# Reading side-chain swaps in a minibinder for a VRR-NUC domain protein

How can a small protein grip a largely helical surface where greasy side chains lie among amides and charges? That is the problem posed by this site on a VRR-NUC domain protein, which a 93-residue minibinder meets with its strands and loops.

Target sequence: MKHLESNIQRAFVRWFRLQYPEYALNLTSVPNGGLRSKTEAAIMKAEGMTAGAADLLLLVPRDGFGVLGLEFKTQVKGSRQTPAQKQWQKSFEQVGNKYVLVRTLNEAITAVQNYLDK

Starting binder: RPSFQYENEKKNSLNIVVRRAPDGDEVLIAFLIASPYAGYIKMKTYRIPESELSLETLLSKLRLVDPDVDRESPEFVERLREYVEKVKEELRR

In silico complex, binder last:
Amino acid sequence: MKHLESNIQRAFVRWFRLQYPEYALNLTSVPNGGLRSKTEAAIMKAEGMTAGAADLLLLVPRDGFGVLGLEFKTQVKGSRQTPAQKQWQKSFEQVGNKYVLVRTLNEAITAVQNYLDK
Amino acid sequence: RPSFQYENEKKNSLNIVVRRAPDGDEVLIAFLIASPYAGYIKMKTYRIPESELSLETLLSKLRLVDPDVDRESPEFVERLREYVEKVKEELRR
């Protein structure tokens, strides 16, 4: 399950850097996973890691939105947002950003093209 | 900016990016092939003279990159033709 999301995300990042090299530094991941000791987790939280954050942020304003957040899921049954992800999405959108959940590489590509080139 | 996206029923995808090379008359053609359920990403890039950019050239390069993708359907060929025309228009600007 987790590897499938990662595969889609990695392919998307490769595509993005080819298609929009002028924005390559404006697409960044938000590390928010992995197994950690309780001490490491506490330090990362104190450093500002936020549960539920989108997988990728595109830091390019468009159409009145400040940032595009992309959340990757698969089409496998049960692949859906966690409560933390839903809460983060709500907060992100309330302050003037755009959040898109995508389940395939082509959905991610279409979402970004609609955002940047519409 | 034009892009080409194709996805078969098994969710294997082909994406094509064409853009001007830094140094003049050439274009870069990148084929990105992803198989998310099989867990691989393949990319190949070609540099050719802009005057050689055509549907036939893209199909010939694609055959070298991915001989197993069904590229012969009329829908695929027509979408690729439309993409090539949009790219040529973009490159004239």
């Amino acid at each position: 399950m987790k590897h499938l999301e990662s595969n889609i995300q990695r392919a998307f990042v490769r595509w993005f850097r080819l298609q929009y090299p002028e924005y390559a530094l404006n697409l960044t991941s938000v590390p928010n996973g992995g197994l950690r000791s309780k001490t490491e987790a506490a330090i990362m939280k104190a450093e500002g890691m936020t549960a539920g954050a989108a997988d990728l942020l595109l830091l390019v304003p468009r159409d009145g939105f400040g940032v595009l957040g992309l959340e990757f899921k698969t089409q496998v049954k049960g692949s859906r947002q966690t409560p933390a992800q839903k809460q983060w999405q709500k907060s992100f959108e309330q302050v003037g950003n755009k959040y898109v959940l995508v389940r395939t590489l082509n959905e991610a590509i279409t979402a970004v093209q609609n955002y940047l080139d519409k | 900016r034009p892009s080409f996206q194709y996805e078969n029923e098994k969710k294997n995808s082909l994406n094509i990016v064409v853009r001007r090379a830094p140094d003049g008359d050439e274009v870069l053609i990148a084929f990105l092939i992803a198989s998310p359920y099989a867990g691989y990403i393949k990319m190949k890039t070609y540099r050719i003279p802009e005057s050689e950019l055509s549907l036939e050239t893209l199909l010939s390069k694609l055959r070298l990159v991915d001989p197993d993708v069904d590229r012969e359907s009329p829908e695929f060929v027509e979408r690729l033709r439309e993409y090539v025309e949009k790219v040529k228009e973009e490159l004239r600007r």

All structures here are predicted, and every binding outcome is computed from them rather than measured. Each variant is built on the best design so far and compared with it. Swaps always refer to binder residues.

## Arg1Tyr + Asn15Gln

Would this variant be preferred over the starting design for engaging the target?

Result: No, it is predicted to bind worse. The binder's loop residue Arg1 ordinarily hydrogen-bonds to the target's Gln19 backbone, rests against Gln19 and Tyr20, and forms a salt bridge with Glu22. On strand 2, binder Asn15 touches target Ile109. The variant cannot be placed reliably, so its contacts are unknown, though neutral tyrosine could not supply that salt bridge.

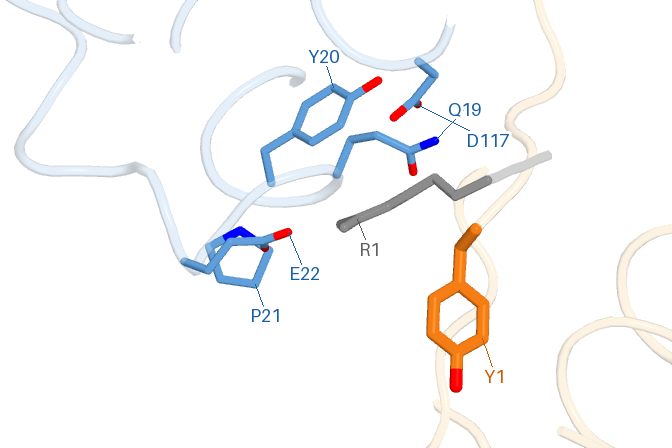
Arg1Tyr near target Gln19, Tyr20 and Glu22, with the variant laid onto the earlier pose, the old side chain gray, the new one orange and target residues blue. Only one of the repeated predictions is pictured each time, with dashes for its possible hydrogen bonds; the text counts only contacts that most of the models share.

## Ser3Arg + Gly39Ser

Do these swaps push affinity up or down?

Result: Up, by prediction, and both carry forward. The binder's Ser3 hydrogen-bonds to target Gln113. The longer Arg3 lies against that residue and bonds to its backbone and to Asn114, so reach may help. On strand 4, binder position 39 merely trades a graze of target Asn7 for one of Leu4. Binder Tyr37 and Ala38 also gain contact with target Gln75 and Ile8, respectively.

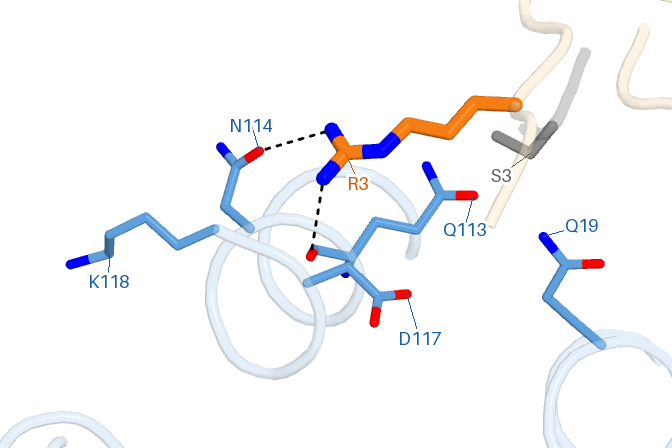
Ser3Arg beside target Gln113, Asn114 and Asp117.

## Ile41Thr + Met43Arg

What binding outcome is expected relative to the best design so far?

Result: Likely much impaired, with no dependable pose. On the binder's strand 4, Ile41 normally sits against target Asn7 and Ala11, and Met43 against Arg14 and Leu18. Threonine offers less nonpolar surface, and arginine may be repelled by the target's Arg14.

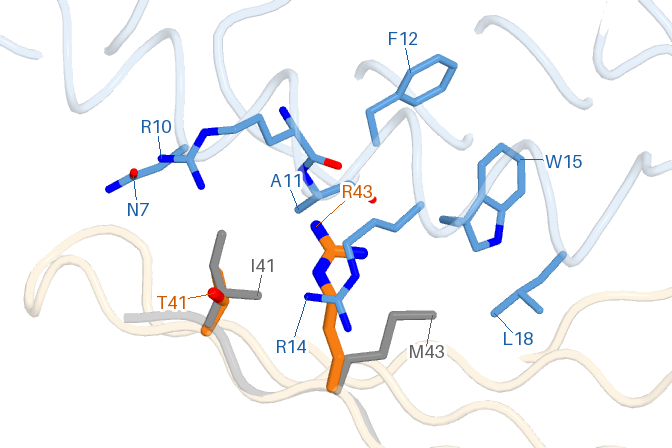
Ile41Thr + Met43Arg, laid onto the earlier pose, near target Asn7, Ala11, Arg14 and Leu18.

## Arg1Met + Tyr37Lys

Would this variant engage the target better than the best design so far?

Result: No, the prediction is weaker binding. Binder Met1 only brushes target Gln19, giving up arginine's hydrogen bond and Glu22 salt bridge. In another binder loop, Lys37 grazes target Leu4, whereas tyrosine leans on Gln75. Binder Pro2 loses its backbone bond to target Gln19, and Arg3 exchanges its hydrogen bonds for a salt bridge with target Asp117, evidently too little compensation.

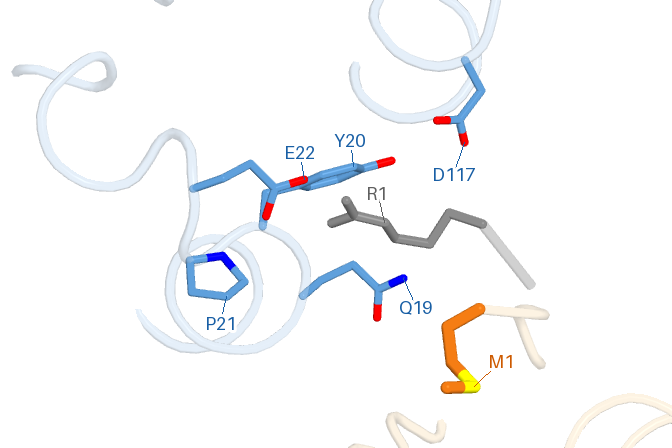
Arg1Met near target Gln19, Tyr20 and Glu22.

## Val17Ala + Leu32Met

Which way does this pair move affinity?

Result: Far down in the model, which finds no reliable pose. Binder Val17, on strand 2, normally meets target Leu18 and Gln19, while Leu32, on strand 3, meets Trp15 and Leu105. Alanine may leave a gap in this nonpolar patch, but the pair cannot separate that from any effect of methionine.

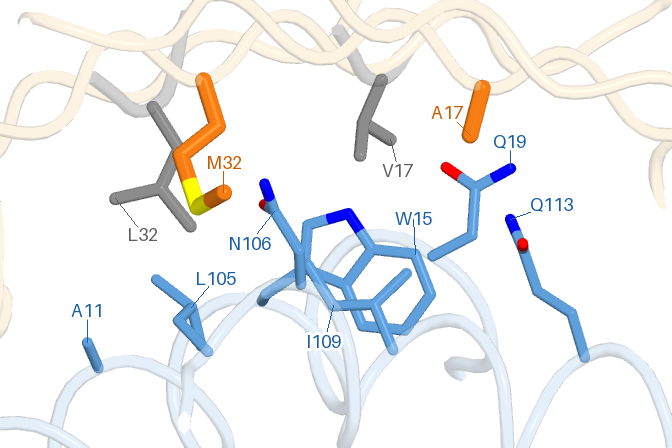
Val17Ala + Leu32Met near target Trp15, Gln19 and Leu105.

## Arg1Ala + Ile41Val

How is this variant expected to compare with the best design so far?

Result: Likely impaired. Binder Ala1 only skims target Gln19 and Asp117, and Pro2 again loses its bond to Gln19. The shorter binder Val41 keeps target Ala11 but loses Asn7. Both swaps remove contact, which binder Tyr37's new touch on target Val76 apparently cannot offset.

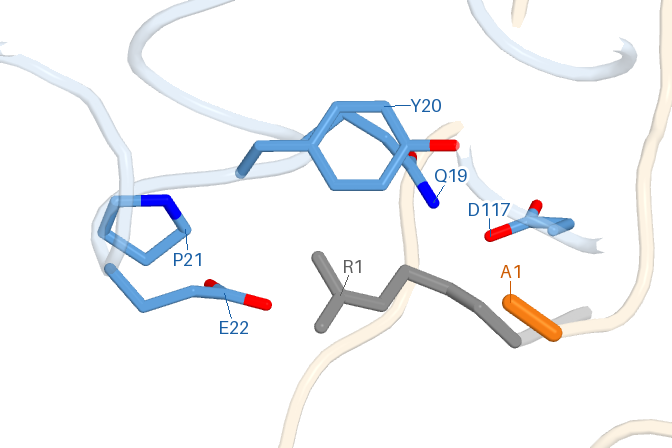
Arg1Ala near target Gln19, Glu22 and Asp117.

## Arg3Gln + Ala38Leu

Would this variant be preferred for engaging the target?

Result: No, the best design so far is predicted to bind better. Binder Gln3 still bonds to target Gln113 but misses Asn114. In the binder's loop, Ala38 makes a backbone hydrogen bond to target Asn7 and touches Ile8, whereas Leu38 holds no lasting contact. Neighboring Tyr37 also leaves target Gln75, suggesting that the added bulk unsettles this loop.

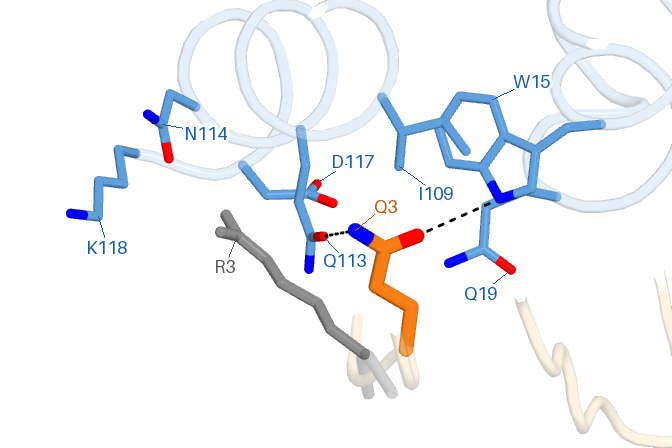
Arg3Gln beside target Gln113 and Asn114.

## Gln5His + Ile41Val

Does affinity rise or fall with these swaps?

Result: It is predicted to fall. On strand 1, binder Gln5 hydrogen-bonds to the target's Asn106 backbone and to Thr110. Histidine engages only Asn106, perhaps because its ring is less adaptable, and binder Val41 scarcely reaches target Ala11. Binder Arg3 picks up target Thr110, but it and Pro2 lose their earlier hydrogen bonds.

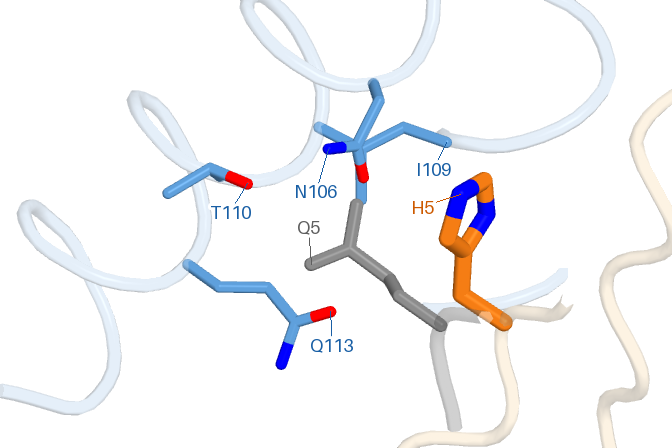
Gln5His beside target Asn106 and Thr110.

## Arg3Lys + Gln5Glu

What is the expected effect on binding?

Result: Likely impaired. Binder Lys3 keeps the charge and lies against target Gln113, but makes none of arginine's hydrogen bonds. Binder Glu5 still bonds to target Thr110 and touches Asn106, yet loses the bond to its backbone. Hydrogen-bonding geometry may matter more here than similar size.

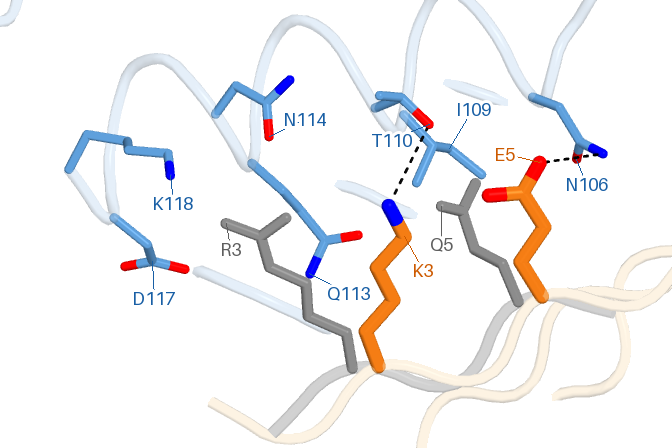
Arg3Lys + Gln5Glu near target Asn106, Thr110 and Gln113.

## Arg1Met + Val18Ile

Would this variant be favored over the best design so far?

Result: No, its computed binding is weaker. Binder position 18, on strand 2, has no consistent target contact with either side chain. Binder Met1 again gives up the Glu22 salt bridge and only brushes target Gln19, while Pro2 and Arg3 lose hydrogen bonds. Removing Arg1 is the likelier cause, though it is not tested alone.

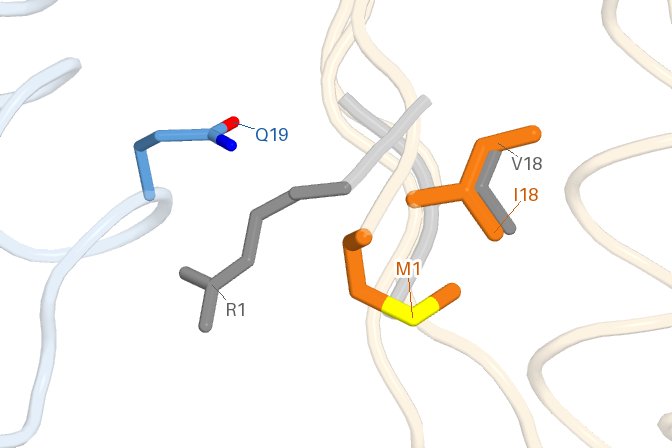
Arg1Met + Val18Ile with target Gln19, the old binder laid onto the new pose.

## Arg19Pro + Leu32Met

Do these swaps raise or lower affinity?

Result: Neither, it seems, in the prediction, so they are not kept. On strand 2, binder Pro19 retains target Leu18 but loses arginine's contact with Pro21. Binder Met32 keeps target Trp15 and trades Leu105 for Ala11. Binder Val17 gains target Trp15, and Arg1 gains a backbone bond to Gln113 as Arg3 loses its hydrogen bonds. Methionine's tolerance here points toward Val17Ala as the earlier pair's problem.

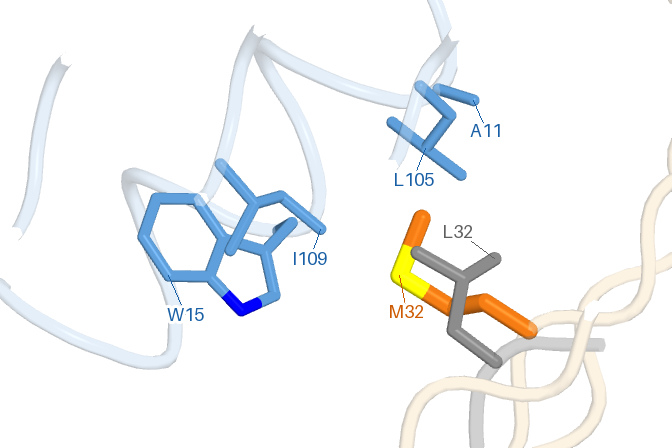
Leu32Met among target Ala11, Trp15 and Leu105.

## Arg1Pro + Arg3Glu

What binding outcome should be expected from this pair?

Result: Likely severely impaired, with no trustworthy pose. The binder loses the arginine that pairs with target Glu22 and the one that bonds to Gln113 and Asn114. Proline cannot replace those interactions, and glutamate may be repelled by the target's nearby Asp117.

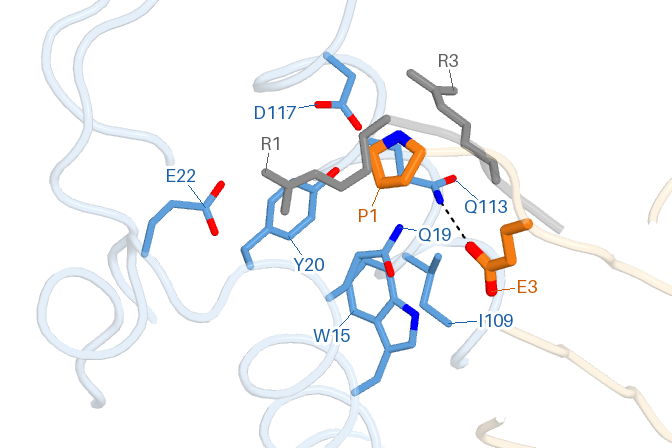
Arg1Pro + Arg3Glu near target Glu22, Gln113 and Asp117.

## Arg3Ile + Val17Tyr

Would this variant engage the target more strongly?

Result: No, it is predicted to bind far worse and cannot be placed with confidence. Isoleucine lacks the donors that binder Arg3 offers target Gln113 and Asn114. Tyrosine may crowd the space that binder Val17 fills against target Leu18 and Gln19.

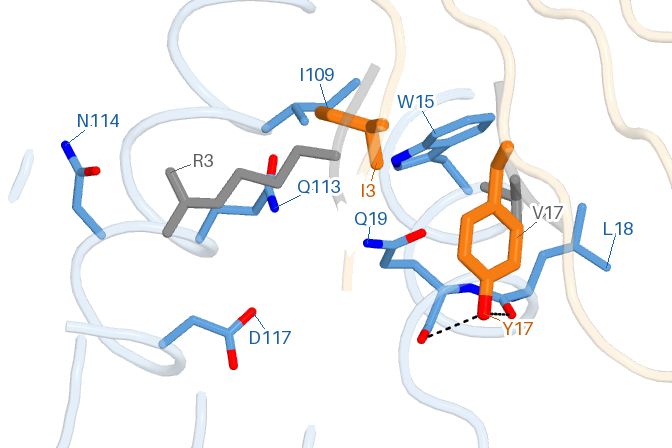
Arg3Ile + Val17Tyr near target Leu18, Gln19 and Gln113.

## Ala34Asp + Met43Glu

Is affinity pushed up or down here?

Result: Up in the model, and both swaps carry forward. On strand 3, binder Ala34 hardly reaches target Leu105, but aspartate rests against it and hydrogen-bonds to its backbone. Binder Glu43 gives up methionine's contact with target Leu18, touches Ala11 and forms a salt bridge with Arg14. Either acid could contribute. Binder Arg1 also gains a salt bridge with target Asp117, and Arg3 moves from Asn114 to the Asp117 backbone.

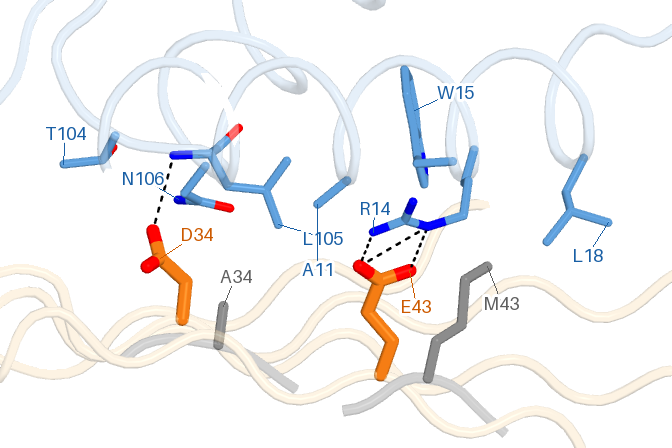
Ala34Asp + Met43Glu beside target Ala11, Arg14 and Leu105.

## Arg1Gly + Ser13Ile

How is binding expected to compare with the updated best design so far?

Result: Likely much impaired. Binder Gly1 only grazes target Gln19, forfeiting the salt bridges to Glu22 and Asp117, which plausibly explains much of the drop. On strand 2, binder Ile13 touches target Asn106 just as serine does. However, binder Gln5 loses its packing there and its Thr110 bond, while Asp34 gains a bond to the Asn106 backbone.

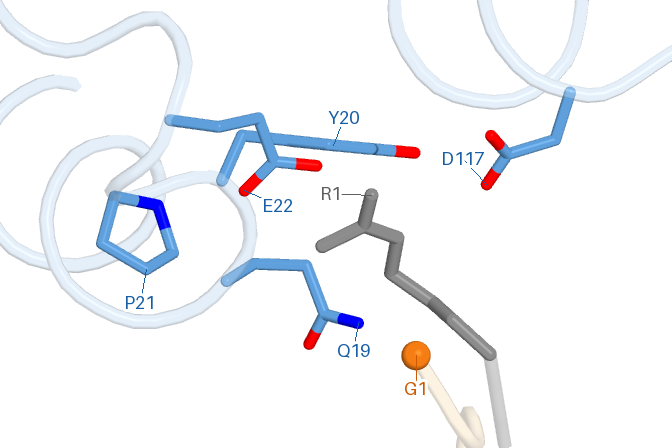
Arg1Gly near target Gln19, Glu22 and Asp117.

## Pro2Thr + Glu43Leu

Would this variant be preferred over the best design so far?

Result: No, predicted binding is far weaker, and the pose is uncertain. Leucine cannot form binder Glu43's salt bridge with target Arg14. Yet nonpolar methionine supports a pose in earlier designs, so charge is probably only part of the story. Threonine may loosen the binder loop where Pro2 bonds through its backbone to target Gln19.

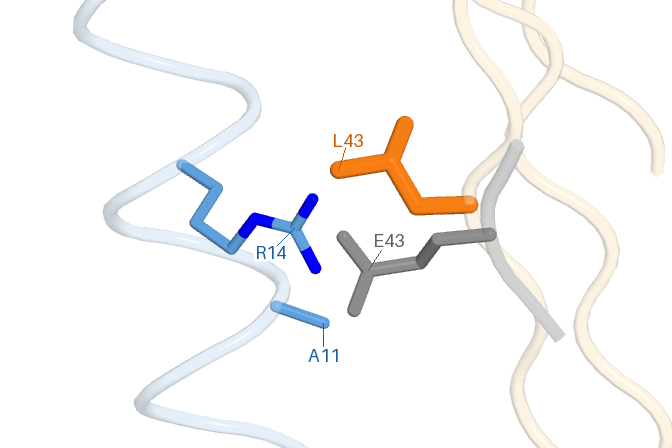
Glu43Leu beside target Ala11 and Arg14.

## Asp34Glu + Glu75His

In which direction do these swaps move affinity?

Result: Upward, as modelled, and both carry forward. One carbon longer than aspartate, binder Glu34 bonds to the backbones of target Leu105 and Asn106 and lies against Thr104 and Leu105. An acid suits the exposed backbone NH groups typical of a helix's start. Binder Ile41 also gains target Leu105, though Arg3 loses its Asp117 bond. Binder position 75, in helix 2, has no steady target contact before or after, making Glu34 the likelier contributor.

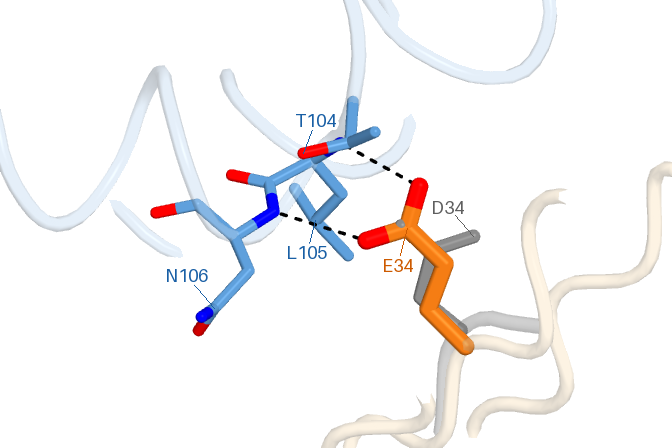
Asp34Glu beside target Thr104, Leu105 and Asn106.

## Asn15Phe + Glu34Asp

What outcome is expected relative to the best design so far?

Result: Likely much impaired. Binder Phe15 spreads over target Leu105, Asn106 and Ile109 but cannot make asparagine's hydrogen bond to Asn106. Binder Asp34 falls short of the target's Asn106 backbone, and Gln5 leaves Asn106 for Gln113. The salt bridge with target Asp117 passes from binder Arg1 to Arg3. The added nonpolar contact seems a poor substitute for the bonds around Asn106.

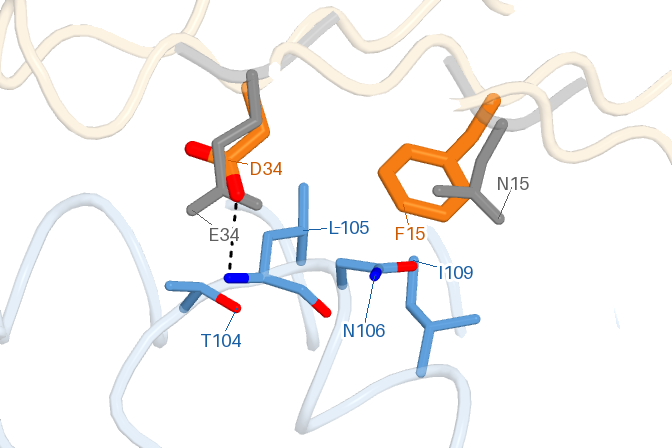
Asn15Phe + Glu34Asp near target Leu105, Asn106 and Ile109.

## The overall best design

The best design carries Ser3Arg + Ala34Glu + Gly39Ser + Met43Glu + Glu75His. It is predicted to bind far better than the start, with a confidently modelled interface.

Final binder: RPRFQYENEKKNSLNIVVRRAPDGDEVLIAFLIESPYASYIKEKTYRIPESELSLETLLSKLRLVDPDVDRESPHFVERLREYVEKVKEELRR

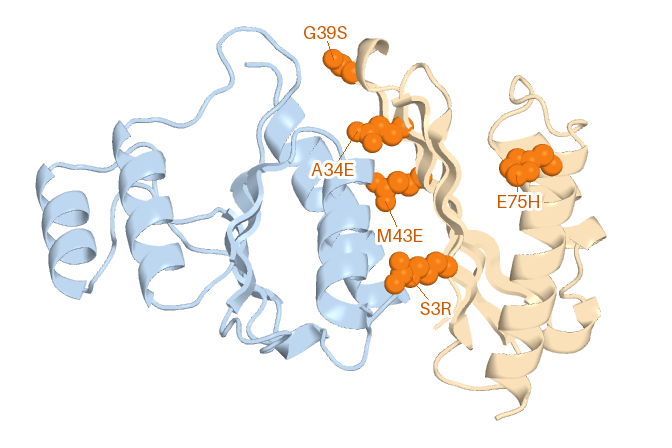
The whole final complex, with the target pale blue, the binder pale orange and side chains that differ from the start as orange spheres.

## What this target wants from a binder

Because the swaps come in pairs, each preference is an inference. The predictions favor a nonpolar center bordered by matched charges and hydrogen bonds. In the center, binder Val17 meets target Leu18 and Gln19, Leu32 meets Trp15 and Leu105, and Ile41 meets Ile8, Ala11 and Leu105. Medium-sized hydrophobic side chains suit these places, and methionine appears tolerable at 32.

At the edges, the predictions favor binder Arg1 between target Glu22 and Asp117, Pro2 at Gln19, Arg3 against Gln113, and Glu43 opposite Arg14. Around target Asn106, they favor the binder's Gln5 and Asn15 amides, along with Glu34, which is long enough to reach both the Leu105 and Asn106 backbones.

They disfavor replacing Arg1 or Arg3, shrinking Ile41, making position 17 much smaller or larger, adding bulk at 15 or 38, and facing the target's Arg14 with another positive charge.